User: The target is a helix-turn-helix conjugative transposon-like domain-containing protein from Bacillota.

Target sequence: MEKEGIGVIAEKSNGFLEMVKKAQQGDKECMDKILDYFNADIEYLSRYIMLPREDAIQTLKIELMSIIHYQL

Starting minibinder: HVNIVYEIPKLFLPAFKKNAKKTPEAKKVAKKVEKFLDNMEKEVESKGLSDEEIDAYYDKKFAEYKKFMKNLREEFQ

Backbone model:
């Protein structure tokens, strides 16, 4: 029972890291999943950006993709 | 090894601040996120964790970050 709980937590962590590494290598499906993981945060934070909502969302998504490709 | 789980929010904050409105609320949101990340980094530095412990600890802190962000969204709706 303890093993299943610990394994689930570890698999989520390993799965996210693996997904980031695949996105860095050009896997667009993995990149989309990372963007989806942060989507609620991006939509929320967009209200505080000096741009119309859809432009603000796109700006934040572009910055996240830039971090994944170039800053890690 | 850089901890990718922690680095994404840490690097995102400057990008957010670069484009943010200069209203009191936007500044408060940025400051709250910044403080959370700073406290998390200081806590990790102070614990003296073994290599074996670090990955599990960052997984826990990443989950705490997601919960923090959810609470923040609910506070400033």

All structures, and every verdict on binding, are computed rather than measured.

The first round makes V5->K in binder helix 1 and K61->R in helix 3. V5 grazes target F16, and K61 has no lasting contact. What happens?

Expert: The pair gives a predicted gain and becomes the reference. K5 rests against target F16 and hydrogen-bonds to the backbone of target E11, while R61 finds no steady partner. Lysine's reach may explain the gain, though neither substitution is tested alone.

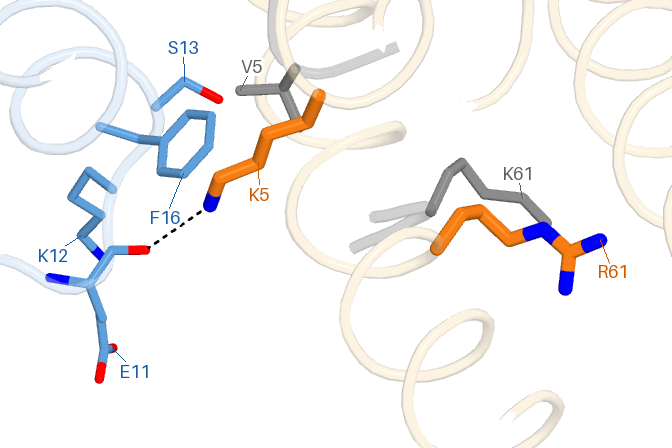
V5->K and K61->R with target E11, K12, S13 and F16, showing old side chains in gray, new ones in orange and target residues in blue. In every panel, a dashed line is a polar contact in that particular model; some don't hold up in repeat predictions, and the text doesn't count them.

User: Next come F12->D and K66->E. In helix 1, F12 lies against target L60, L64 and I67. In helix 3, K66 touches target Y37, hydrogen-bonds to its backbone and forms a salt bridge with target D41.

Expert: The predicted loss is large, and the model finds no reliable placement for the binder. D12 would probably bury a charge among hydrophobic residues, and E66 could repel target D41. Either might be responsible.

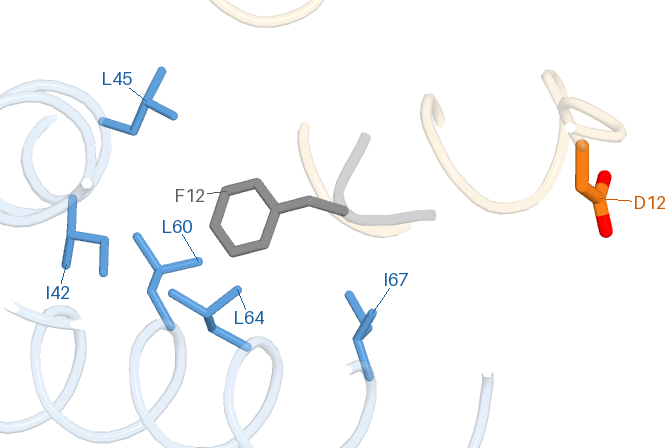
F12->D laid onto the reference's pose, with target I42, L45, L60, L64 and I67.

User: What about E7->Q in helix 1 with E25->K in helix 2? E7 skims target L72, and E25 leans on target Y48 and hydrogen-bonds to it.

Expert: Predicted affinity is higher, so both carry forward. Q7 remains peripheral, K25 keeps the contact with target Y48 without the hydrogen bond, and binder F76 gains a backbone hydrogen bond to target Y44. These contacts do not clearly explain the gain.

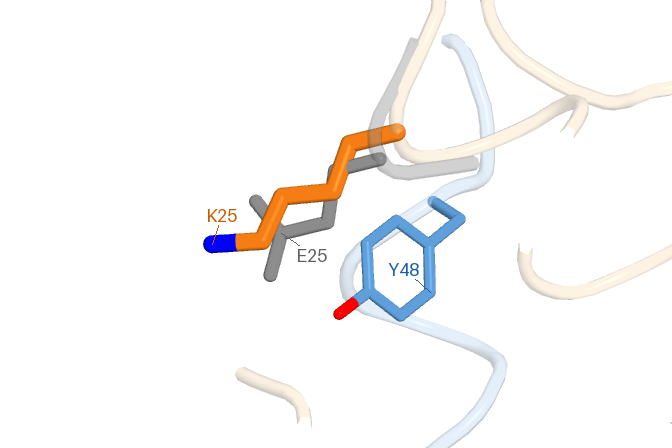
E25->K beside target Y48.

User: And F12->L with Q77->M? F12 meets target L60, L64 and I67, while Q77, at the binder's tail, touches target R47 and makes a backbone hydrogen bond to target Y48.

Expert: The calculation disfavors this pair. L12 contacts target E63 and I67 but loses the leucines, and M77 only brushes its former partners. Either loosening could contribute.

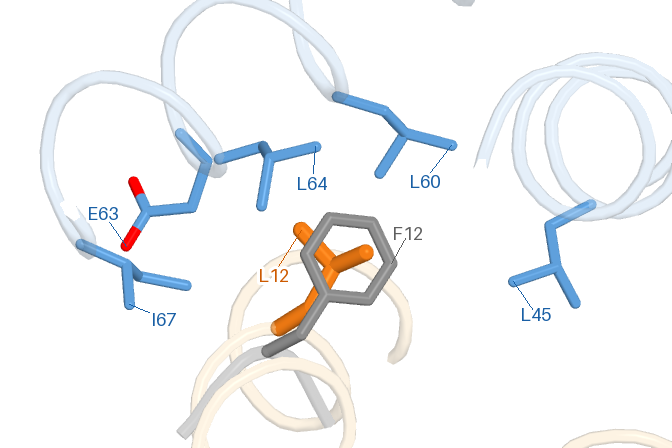
F12->L with target L45, L60, E63, L64 and I67.

User: How do A26->K and V29->S fare? Both original residues sit in helix 2 against target Y48.

Expert: By the model, this design is much less likely to bind, and no dependable complex emerges. Lysine may crowd the tyrosine ring, while serine would offer it less nonpolar surface.

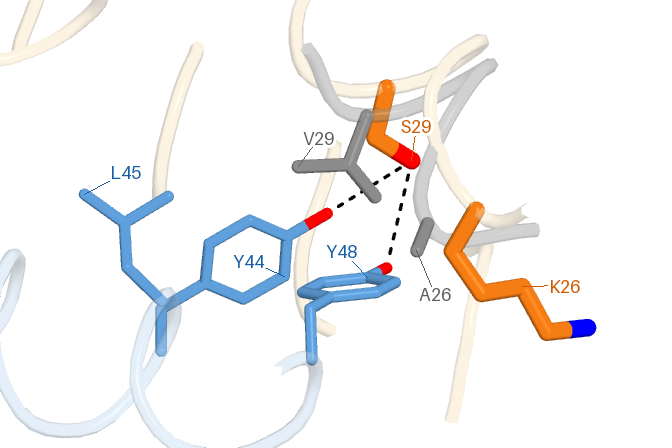
A26->K and V29->S with target Y44, L45 and Y48.

User: Now K5->V and N19->M, in helix 1. K5 touches target F16 and hydrogen-bonds to target E11. N19 touches target I49 and shares a backbone hydrogen bond with target M50.

Expert: Predicted affinity is lower. M19 keeps those contacts and adds target T59, while V5 retains target F16 but loses the bond to E11. That fits a useful role for K5, although M19 may share the blame.

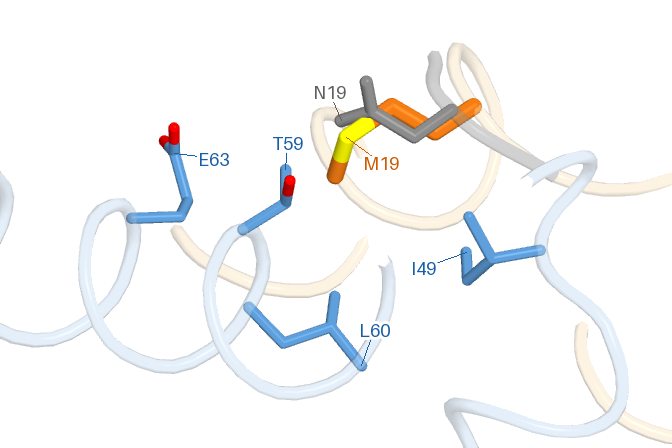
N19->M with target I49, T59, L60 and E63.

User: What follows from L11->Y and R73->K? L11, in helix 1, meets target I67 and Q71. R73, in helix 3, lies against target A40 and Y44 and forms a salt bridge with target D41.

Expert: A large predicted loss follows. Y11 keeps its neighbors and adds target L72, but K73 retains only target Y44. Lysine may lack the reach or geometry for the salt bridge, though a cost from the bulkier Y11 remains possible.

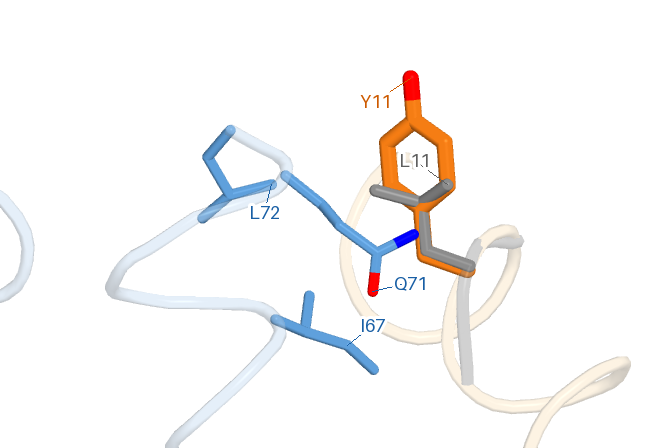
L11->Y with target I67, Q71 and L72.

User: Consider Q7->I with A20->G. Q7 grazes target L72, and A20, in the loop after helix 1, skims target Y48, I49 and M50.

Expert: This pair is strongly disfavored by the calculation. I7 engages target F16, I68 and L72, but the binder shifts, and its K5 and I8 both leave target F16. The new hydrophobic side chain may compete with its neighbors, or glycine may loosen the loop.

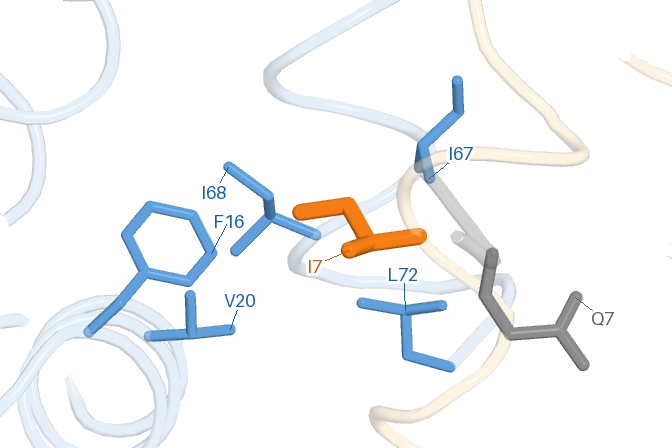
Q7->I with target F16, V20, I67, I68 and L72.

User: What does R73->M do alone, replacing the arginine that contacts target A40, D41 and Y44?

Expert: Predicted affinity is far lower. M73 still touches target Y44 but loses A40 and the D41 salt bridge. Lysine loses the same contacts, suggesting that this site needs arginine's shape as well as its charge.

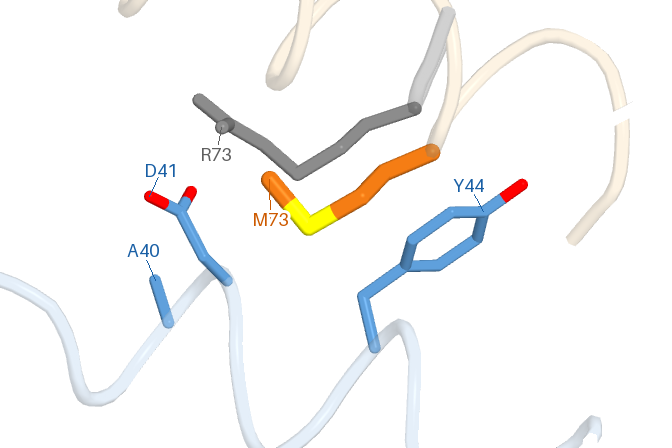
R73->M with target A40, D41 and Y44.

User: Next are I4->L and K21->V. I4, in helix 1, touches target F16, L17 and V20. Loop residue K21 lies along target Y48, I49 and M50, hydrogen-bonding to the backbones of target R47 and Y48.

Expert: Predicted affinity is essentially unchanged, so the reference stays. L4 adds target L72. V21 loses target R47 and I49 but keeps the backbone bond to Y48, which needs no lysine side chain. Both substitutions may be tolerated, or their effects may cancel.

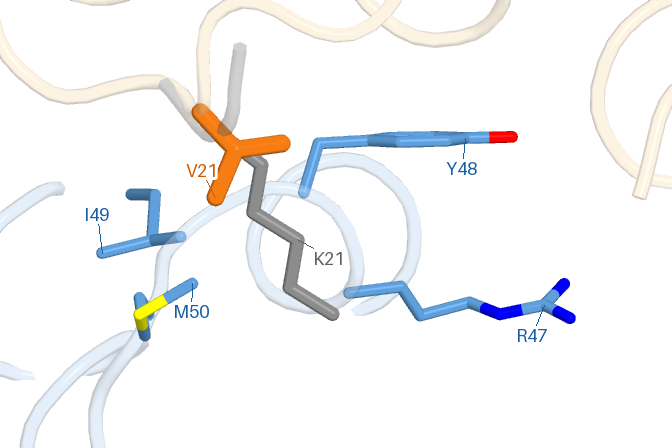
K21->V with target R47, Y48, I49 and M50.

User: And P9->A? This helix 1 proline makes no persistent target contact.

Expert: The calculation favors it, and it joins the reference. A9 has no steady contact either, but binder I4 gains target L72, K5 gains target Y37, and N19 hydrogen-bonds to target E63, while I8 loses target F16. Proline lacks the backbone hydrogen that helices use for bonding, so alanine plausibly lets helix 1 sit better.

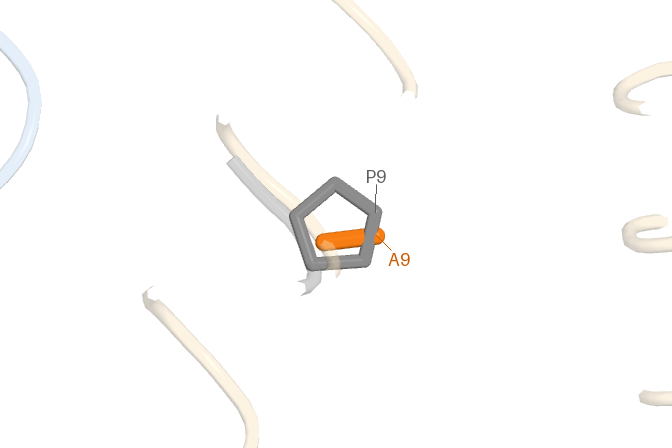
P9->A, with no target residue close enough to draw.

User: How about D59->S in helix 3? D59 touches target S13 and hydrogen-bonds to its side chain and backbone.

Expert: The result is a large predicted loss. S59 makes no lasting contact, and binder D55 also loses its hydrogen bond to target S13. Serine is probably too short to replace the carboxylate as an anchor.

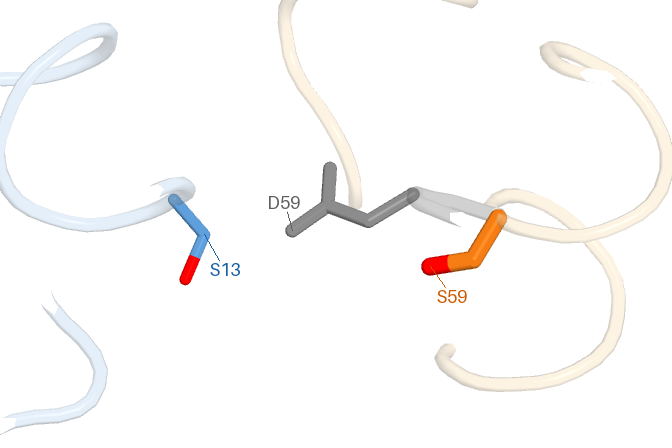
D59->S beside target S13.

User: Suppose F12->L comes with N19->T. F12 contacts target L60, L64 and I67, while N19 touches target I49 and hydrogen-bonds to target M50 and E63.

Expert: The design is less likely to bind, by the model. L12 keeps only target I67, and T19 only the backbone bond to target M50. Binder R73 also loses its salt bridge, so several causes are possible.

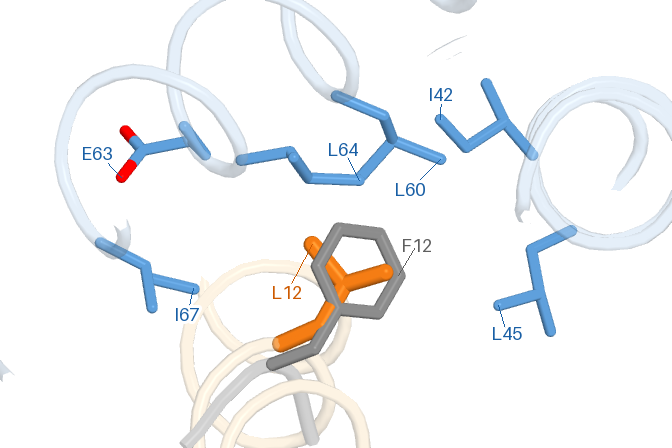
F12->L with target I42, L45, L60, E63, L64 and I67.

User: What of F16->A with K66->H? Binder F16, in helix 1, nestles against target L45, Y48 and I49, and K66 engages target Y37 and D41.

Expert: Predicted affinity is much lower. A16 hardly reaches the target. H66 keeps target Y37, but its link to target D41 changes from a salt bridge to a hydrogen bond. Lost hydrophobic bulk and weaker charge pairing may both matter.

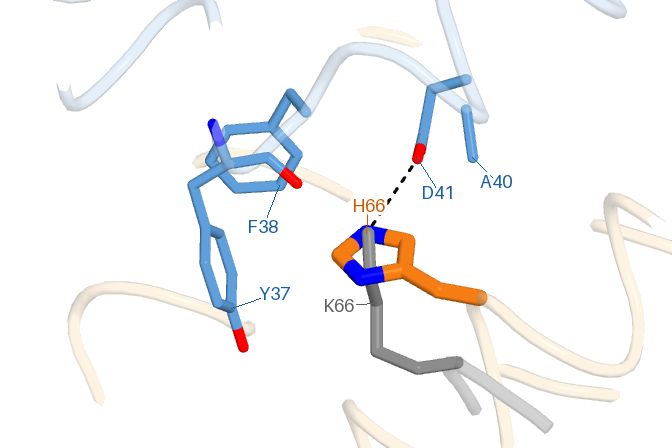
K66->H with target Y37, F38, A40 and D41.

User: And F12->L with F62->M? F12 covers target L60, L64 and I67, and F62, in helix 3, meets target Y37 and F38.

Expert: This round brings a predicted loss. L12 holds only target I67, and M62 merely brushes target Y37. Neither replacement seems to fill the space of the aromatic ring.

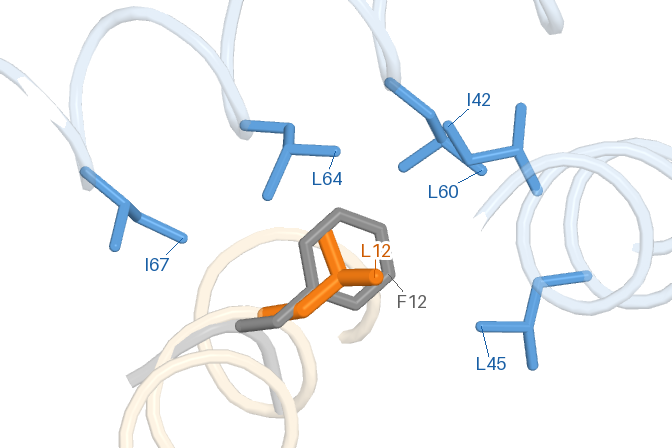
F12->L among target I42, L45, L60, L64 and I67.

User: What does F12->L do by itself, at that patch of target L60, L64 and I67?

Expert: It is disfavored by the calculation. L12 keeps target I67 and loses L60 and L64, suggesting that leucine is too small to span the patch. This could account for part of the losses in the paired rounds containing it.

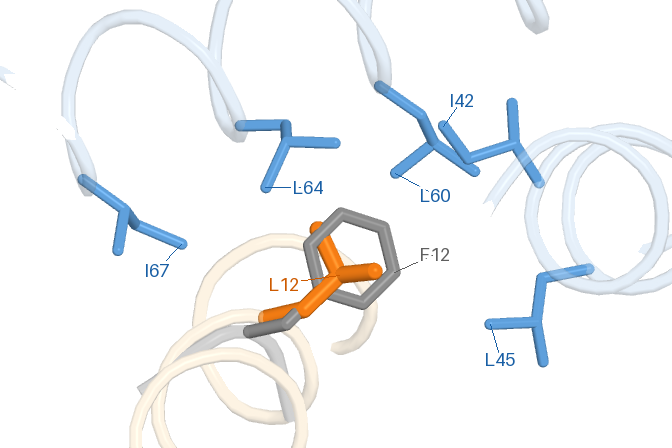
F12->L facing target I42, L45, L60, L64 and I67.

User: Which design is best overall, and what does this target want?

Expert: The best carries V5->K, E7->Q, P9->A, E25->K and K61->R, and its predicted affinity is far higher than the starting design's.

Final sequence: HVNIKYQIAKLFLPAFKKNAKKTPKAKKVAKKVEKFLDNMEKEVESKGLSDEEIDAYYDKRFAEYKKFMKNLREEFQ

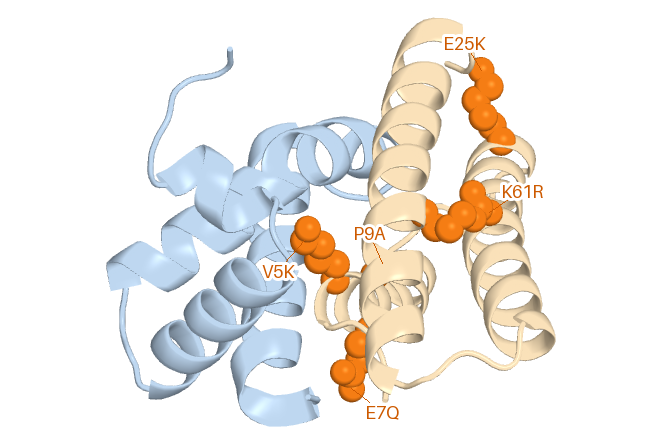
The final complex, with the target pale blue, the binder pale orange and side chains that differ from the start as orange spheres.

The predictions favor a hydrophobic face on binder helix 1, built from I4, I8, L11, F12 and F16. Phenylalanine does better than leucine at position 12, and alanine better than proline at position 9. On helix 3, they favor polar anchors: aspartate at 59 for target S13, and arginine at 73 for target D41.

Paired substitutions give less certain support for binder K5 reaching target E11, K66 pairing with target D41, aromatic rings at binder positions 16 and 62, and small nonpolar residues at 26 and 29 against target Y48. The predictions argue against shrinking the aromatic side chains, shortening the polar anchors or placing charge within the hydrophobic patches.